The target is a Caligidae protein annotated as collagen, type VIII, alpha 2 [Falco peregrinus], or possibly one domain of it.

Target sequence: MYHHLQFLLFICFSLFNGSSPESSTEIKEISSNIKKLTDTFVGSCSSSKHDYLSLERRLTDLENRLNGHSPLGQTVFFNAYSSNALICDSGCNVTYTQTFGDSHSALDVQTGIFECPRSGHYFFQFHALVESGHEARVIILVNDVPTLYMYDKDHAKYNWRYSMISQSLIYAIHRGDKVVVRLHKGALKGGGSHAFTSFVGMLVQENDDGINKSKSPKSLFK

Starting nanobody, numbered sequentially: QVQLVESGGGSVQAGGSLRLSCAASGNINDNMLFGWFRQGPGKEREGVASIYEAMEFTYYTDSVKGRFTISQDNAKNTIYLQMNSLKPEDTAMYFCAGQYLGKFSRVRFSEFDYWGRGTQVTVSS

Predicted starting complex, target first:
């Protein structure tokens, strides 16, 4: 009995190595081959049927989890741009005139607020062109808590060239968290046919919402 | 290394005012973020206010907006918290904290580098 199981496992390993290159297809083929071997063996020895059905269920569960970790079109991303100038003295949200993509309709271009649709680690990146002869002081906020500062204060004042301001971060956020870019003070270049302002976000690693309810502090400001 | 020493705590009746001071010494530069934190009886430590003078930016938690003012005097290397219209729920140990933001100006609110020992504020009803 034990030697037959080892032999059957060896056959399954050999069949897996000969499978098609798609990982989901390969796993489904292996599951099917194990099911065929299990059904044949159970037909010969009815006392083992429960164990082989349990193993088949465990393989199906693993296959479903692997497919869930690489869902087609299921990742979270947005890519927003503004062609508008923005001038601000007392803090205003950066807003956007178009998106190149927003997988979950999670960015409100009129308010500039991204509402997180899935918990996890996100990559965020902001770019803007500082208006000639002006400064810019920009803050990325998560739930209104300042998380990342970027600025160009004095050098653009005396320079006929534009300067680019940008920063990026990888940051853990939870479903329902709100991320916004705020111009604290200064001027961002806009106008014409060019979109000089951009805000990009992408889920890098998903966390289960239920597992991360009791998370380590992201900020002592709540 | 930076050392932070708080002063100005005490007892006051509701509606009263206090000004906390945080004397900073050591290698202080313009790229430091300073903050005031508090821990009430049986509560977790929470942020109250922060100041990043390089950007002339101040931040306040919602419960203190309009009542508290954070400021920084670089000539004295001192960070202040002016607390007006105090309420009994403002009773806490108040801590001054500091963080170098480095050249990327990234805030690490869970990882402040320097802490004071705290000063007690008690607001009686």
């Amino acid at each position: 009995m034990y030697h037959h199981l080892q032999f059957l496992l060896f056959i399954c390993f050999s069949l897996f190595n000969g499978s098609s290159p798609e990982s989901s297809t390969e796993i489904k083929e292996i599951s099917s081959n194990i099911k065929k071997l299990t059904d044949t063996f159970v037909g010969s020895c009815s006392s083992s049927k429960h164990d082989y059905l349990s193993l088949e269920r465990r393989l199906t569960d693993l296959e479903n989890r692997l497919n869930g970790h690489s869902p087609l079109g299921q990742t979270v991303f947005f890519n927003a741009y503004s062609s508008n100038a923005l001038i601000c003295d007392s803090g205003c949200n950066v807003t956007y005139t178009q998106t190149f993509g927003d997988s979950h309709s999670a960015l409100d271009v009129q308010t500039g607020i991204f509402e997180c649709p899935r918990s996890g680690h996100y990559f965020f990146q902001f770019h803007a062109l500082v208006e000639s002869g002006h400064e810019a002081r920009v803050i990325i906020l998560v739930n209104d808590v300042p998380t990342l500062y970027m600025y160009d204060k004095d050098h653009a004042k005396y320079n006929w060239r534009y300067s680019m301001i940008s920063q990026s971060l990888i940051y853990a956020i939870h479903r329902g968290d709100k991320v916004v870019v705020r111009l604290h003070k200064g001027a961002l270049k806009g106008g014409g046919s060019h979109a000089f302002t951009s805000f990009v976000g992408m889920l890098v690693q998903e966390n289960d919402d239920g597992i991360n309810k009791s998370k380590s502090p992201k900020s002592l400001f709540k | 290394q930076v050392q932070l020493v708080e002063s100005g705590g005490g007892s006051v009746q509701a509606g009263g005012s206090l000004r906390l001071s945080c004397a900073a010494s050591g290698n202080i530069n313009d790229n430091m973020l300073f903050g005031w934190f508090r821990q009430g009886p049986g509560k977790e430590r929470e942020g109250v206010a922060s100041i990043y003078e390089a950007m002339e930016f101040t931040y306040y938690t919602d419960s203190v907006k309009g009542r508290f003012t954070i400021s920084q005097d670089n000539a004295k290397n001192t960070i202040y918290l002016q607390m007006n219209s105090l309420k009994p729920e403002d009773t806490a140990m108040y801590f001054c904290a500091g963080q170098y933001l480095g050249k990327f100006s990234r805030v690490r609110f869970s990882e402040f580098d320097y802490w004071g020992r705290g000063t007690q504020v008690t607001v009686s009803s």

Every structure and binding outcome here comes from computation rather than measurement.

Our first step is L101Y+S105T, in the binder's CDR3. Both original residues rest against target Y149, and S105 also pairs with it backbone to backbone. Is this variant going to bind worse than the starting design, our reference?

Prediction: Yes, worse. No reliable pose emerges. Extra bulk may crowd Y149, but we cannot single out either substitution.

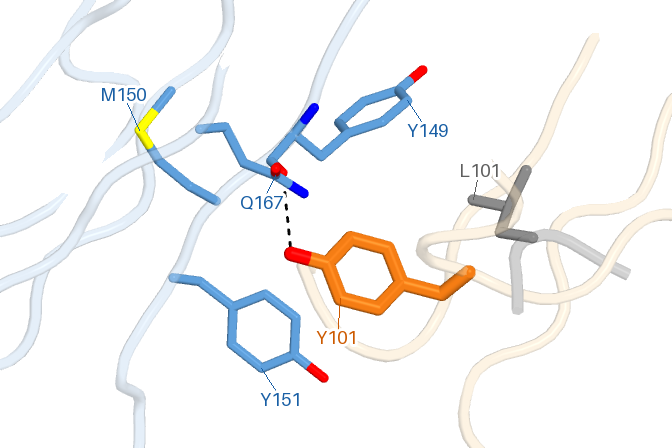
L101Y near target Y149 and Y151, with the old side chain gray, the new one orange and target residues blue. Throughout, dashed lines are the polar contacts of just the one model drawn; a bond that most other predictions lack is treated as absent in the text.

In CDR2, binder M55 lies against target R137, I139, Y149 and Y151. Imagine changing only this residue, with M55F. How would affinity compare?

Prediction: Lower than the reference. The binding geometry is uncertain; flexible methionine may fit among these neighbours where a rigid ring cannot.

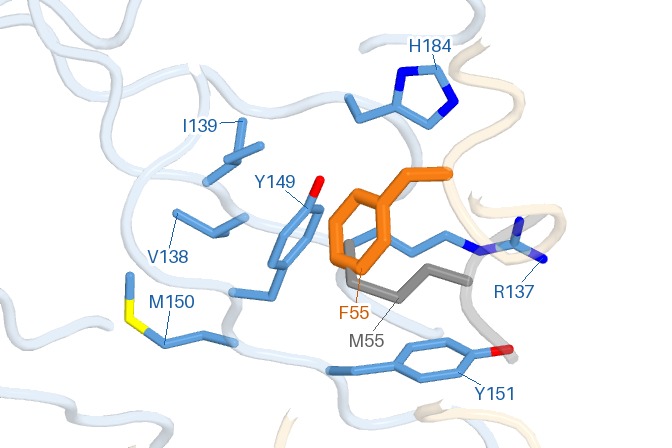
M55F among target R137, I139, Y149 and Y151.

Next door, binder A54 hydrogen-bonds through its backbone to target K153. Does A54L leave the target bound more firmly?

Prediction: No, less firmly. Leucine cannot be placed with confidence. Perhaps its size disturbs that backbone bond.

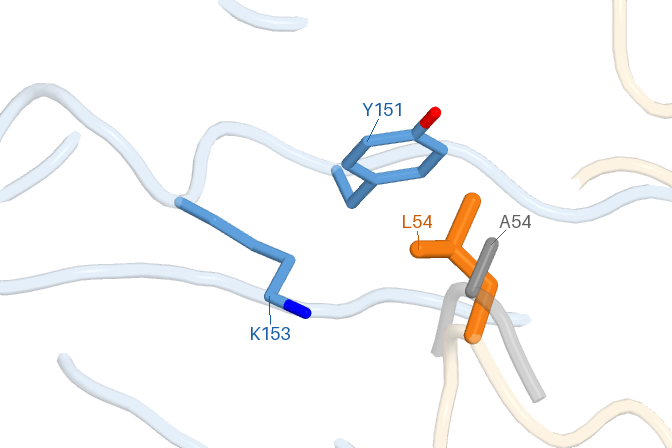
A54L beside target Y151 and K153.

How would you rate A54S, a smaller change to the same alanine beside target K153?

Prediction: Harmful, most likely. The pose is again unresolved. Since a greasy side chain and a small polar one both lose, this spot may tolerate little beyond a methyl group.

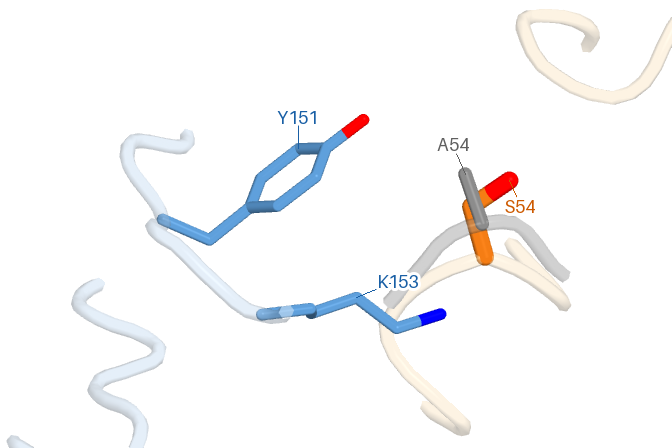
A54S beside target Y151 and K153.

Binder V107 pairs its backbone with target T147 and touches both T147 and Y149. Is V107I going to bind worse?

Prediction: Yes, worse. There is no dependable structure to inspect, but one extra carbon could strain the close backbone pairing.

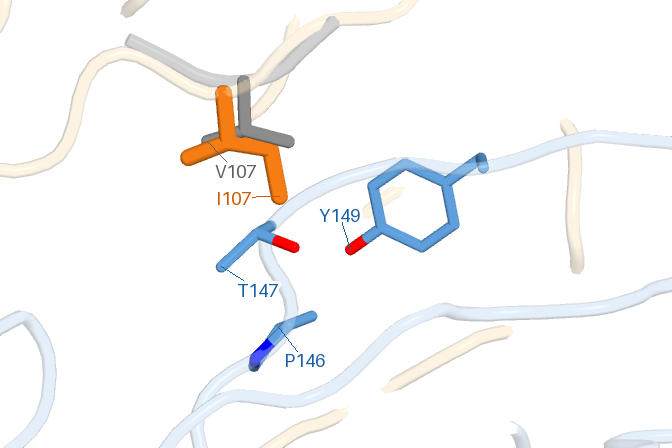
V107I near target P146, T147 and Y149.

Imagine Y52K+A54D, which puts charges where binder Y52 leans on target Y149 and binder A54 bonds to target K153. How would affinity compare?

Prediction: Lower than the reference. Aspartate could in principle pair with K153, but no trustworthy pose supports that. Losing either the ring or the alanine might be responsible.

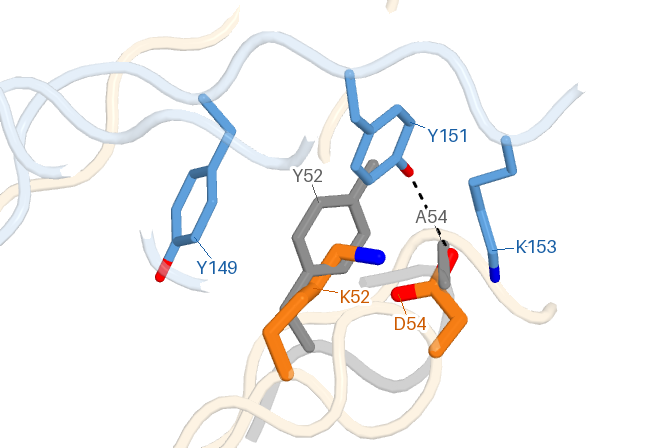
Y52K+A54D near target Y149, Y151 and K153.

Binder S105 pairs with target Y149, while binder F109 nestles against target V145, P146, S219 and F221. Does S105L+F109Q hold the target more firmly?

Prediction: No, less firmly. The new contacts are unclear. Polar glutamine may suit that largely hydrophobic patch poorly, though leucine could also be at fault.

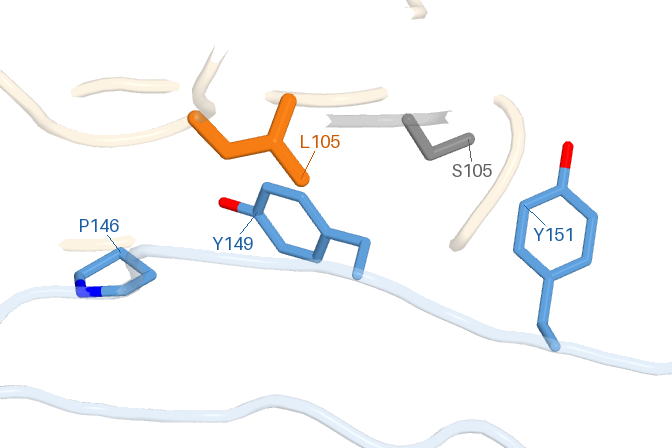
S105L overlaid on the reference pose, near target P146, Y149 and Y151.

Binder Y52 and L101 both press on target Y149. How would you rate Y52F+L101G?

Prediction: Harmful, most likely. No convincing complex results. Glycine removes a packing side chain and may loosen CDR3, but this step alone cannot separate the substitutions.

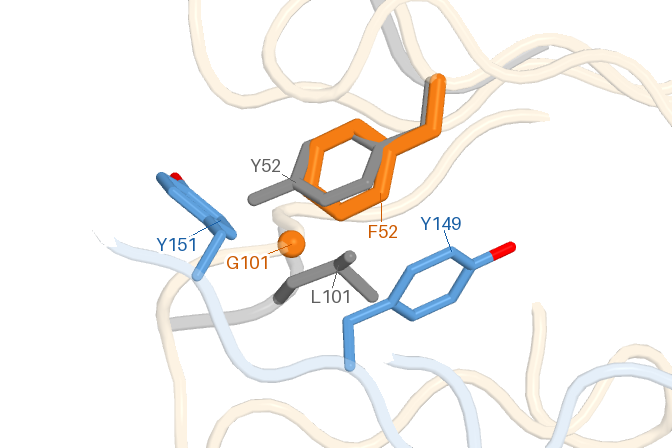
Y52F+L101G beside target Y149 and Y151.

F109G removes the binder's ring from the patch around target V145, P146 and F221. Is this variant going to bind worse?

Prediction: Yes, worse. Its placement is uncertain, but glycine presumably leaves that nonpolar surface uncovered.

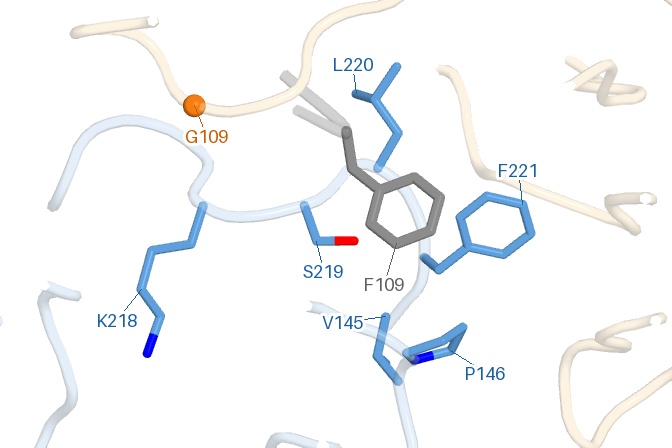
F109G overlaid on the reference pose, near target V145, P146 and F221.

Binder R106 touches target L148 and hydrogen-bonds to the backbone of target I170. With R106Q alone, how would affinity compare?

Prediction: Higher, so this variant becomes the reference. Q106 rests against target L169 instead. A shorter, uncharged side chain may sit more comfortably along this hydrophobic stretch, even without the hydrogen bond.

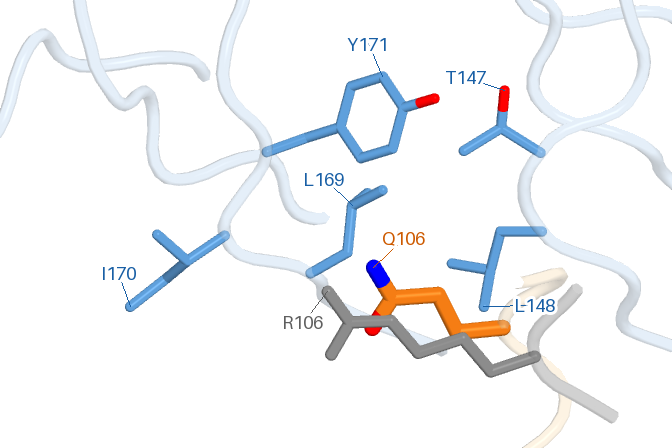
R106Q near target L148, L169 and I170.

Now take that glutamine, lying against target L169. Does Q106E leave the target bound more firmly?

Prediction: No, less firmly, and we keep Q106. The pose becomes unreliable. Glutamate has nearly the same shape, which suggests a cost to placing charge beside nonpolar residues.

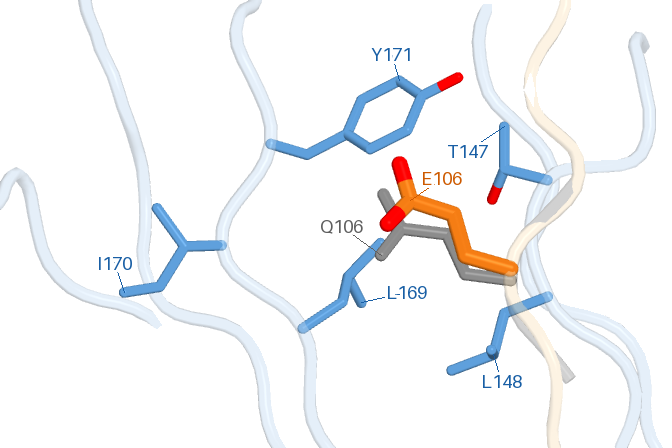
Q106E near target L148, L169 and I170.

Binder S50, in CDR2, touches target F221. How would you rate S50W?

Prediction: Harmful, most likely, and by a large margin. No clear arrangement emerges; tryptophan is probably too big for the space serine occupies.

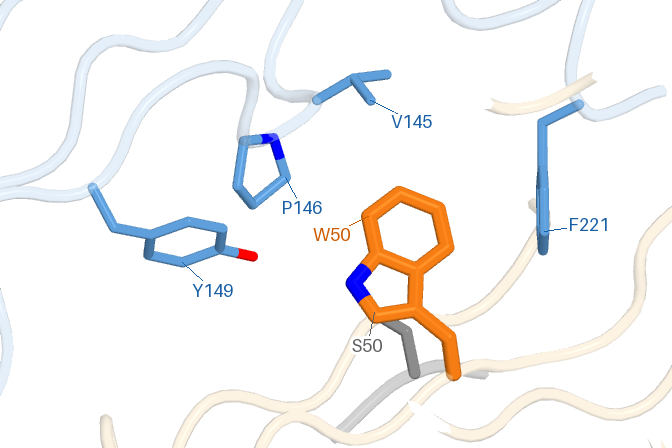
S50W near target V145, P146, Y149 and F221.

Binder F57 sits among target I139, P146, Y149 and H184. Is F57Y going to bind worse?

Prediction: No, better, and F57Y joins the reference. Tyrosine keeps the same partners, while binder F109 gains contact with target P217. The ring appears to preserve the fit, but no new hydrogen bond explains the hydroxyl's benefit.

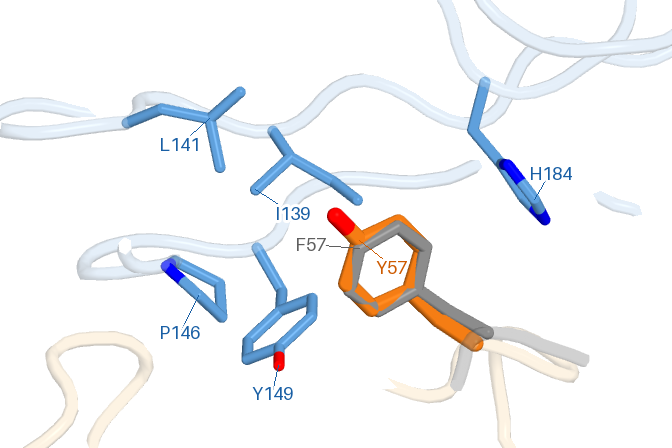
F57Y among target I139, P146, Y149 and H184.

Binder F112, in CDR3, has no lasting contact with the target. Imagine a version differing only by F112L. How would affinity compare?

Prediction: Far lower than the reference. The pose is unresolved, and direct contacts cannot explain the drop. The ring may brace CDR3 from within the nanobody.

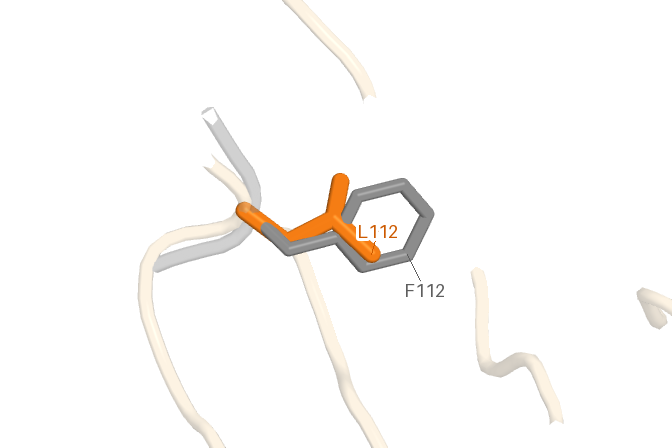
F112L overlaid on the reference pose, with no target residue close enough to draw.

In the current reference, binder F109 contacts target V145, P217 and F221, while binder S110 only grazes target K215. Does F109W+S110G hold the target more firmly?

Prediction: Yes, more firmly, and both carry forward. W109 covers target V145, P146, L220 and F221 and hydrogen-bonds to the P146 backbone; G110 brushes target L220 and K222. Nearby, binder G47 switches its backbone pairing from L220 to F221, binder T61 and F37 reach F221 and K222 respectively, and binder S50 leaves F221. Tryptophan's broader ring and NH donor plausibly help, though glycine's flexibility may contribute too.

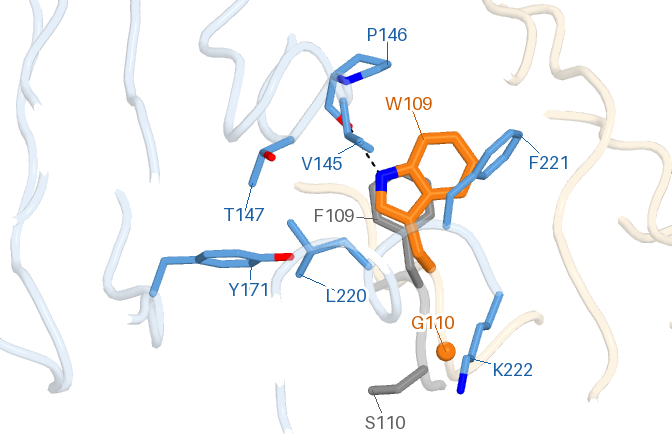
F109W+S110G near target V145, P146, L220, F221 and K222.

Binder Y52 still leans on target Y149. How would you rate Y52F by itself?

Prediction: Neutral, most likely, so the reference keeps Y52. F52 touches target Y149 and Y151, while binder Q106 loses target L169. The hydroxyl seems dispensable, which casts suspicion on L101G in the earlier pair, although the reference has since changed.

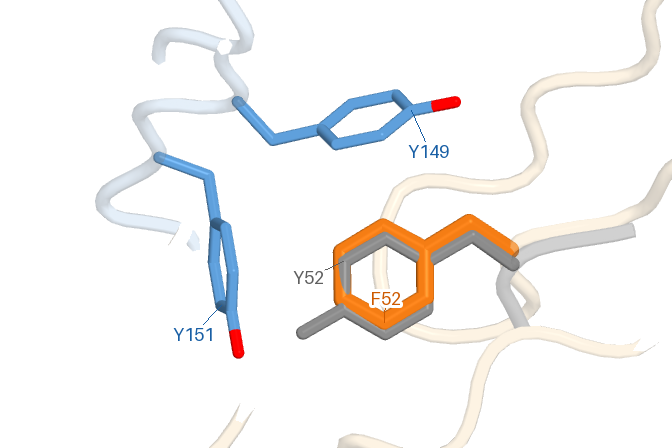
Y52F beside target Y149 and Y151.

Binder D30, in CDR1, has no consistent target partner, and binder F104 only skims target Q167. Is D30E+F104S going to bind worse?

Prediction: No, better, and both are kept. E30 forms a salt bridge with target K153, and S104 hydrogen-bonds to Q167 through backbone and side chain. Backbone bonds also appear from binder M55 to target H184 and from binder K103 to target Y151. Glutamate's longer reach and serine's small polar group may both suit these partners; we cannot divide the credit.

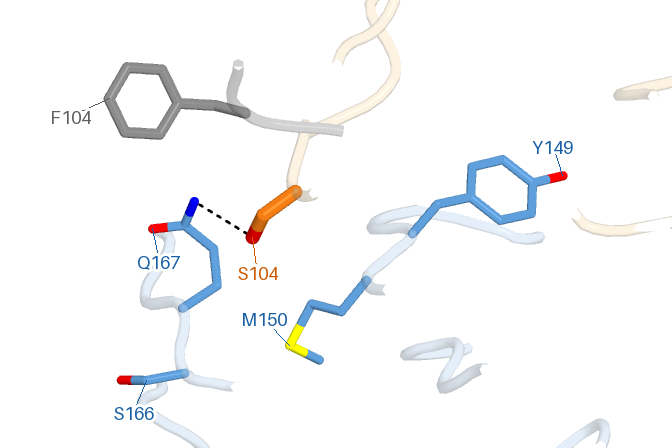
F104S near target S166 and Q167, with the earlier binder overlaid on the variant's pose.

The best design overall is therefore D30E+F57Y+F104S+R106Q+F109W+S110G, predicted to bind far better than the start, with a confidently modelled interface.

Final sequence: QVQLVESGGGSVQAGGSLRLSCAASGNINENMLFGWFRQGPGKEREGVASIYEAMEYTYYTDSVKGRFTISQDNAKNTIYLQMNSLKPEDTAMYFCAGQYLGKSSQVRWGEFDYWGRGTQVTVSS

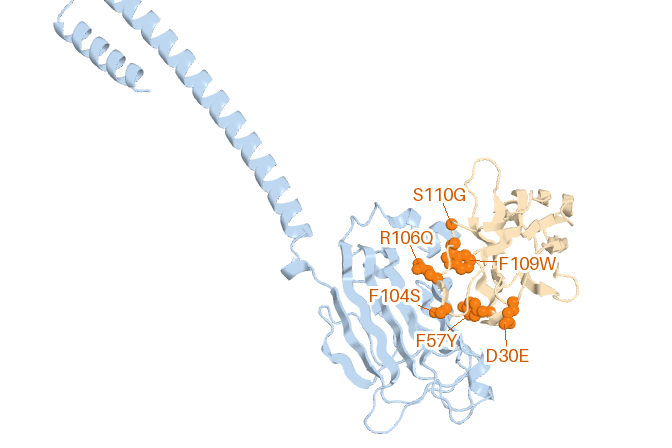
The whole final complex, with the target pale blue, the binder pale orange and side chains that differ from the start as orange spheres.

So what does this target want from a binder? The predictions favor close packing around target Y149, supplied by an aromatic ring at binder position 52, flexible M55, tyrosine at 57, and aliphatic L101 and V107. Alongside, binder K103, S105 and V107 pair their backbones with the target strand running from T147 to Y151.

They also favor a large aromatic at binder position 109, against target V145, P146 and F221, and neutral glutamine at 106 beside target L169. Around this core, the best design offers glutamate at 30 to target K153 and serine at 104 to target Q167. Those two are supported only as a pair, as are W109 and G110.

The predictions argue against enlarging binder A54 or V107, putting phenylalanine at 55, placing either charge at 106, or stripping the ring from 109. The largest predicted losses come from tryptophan at 50 and leucine at 112, so keep S50 small and preserve F112, even though it makes no steady contact with the target.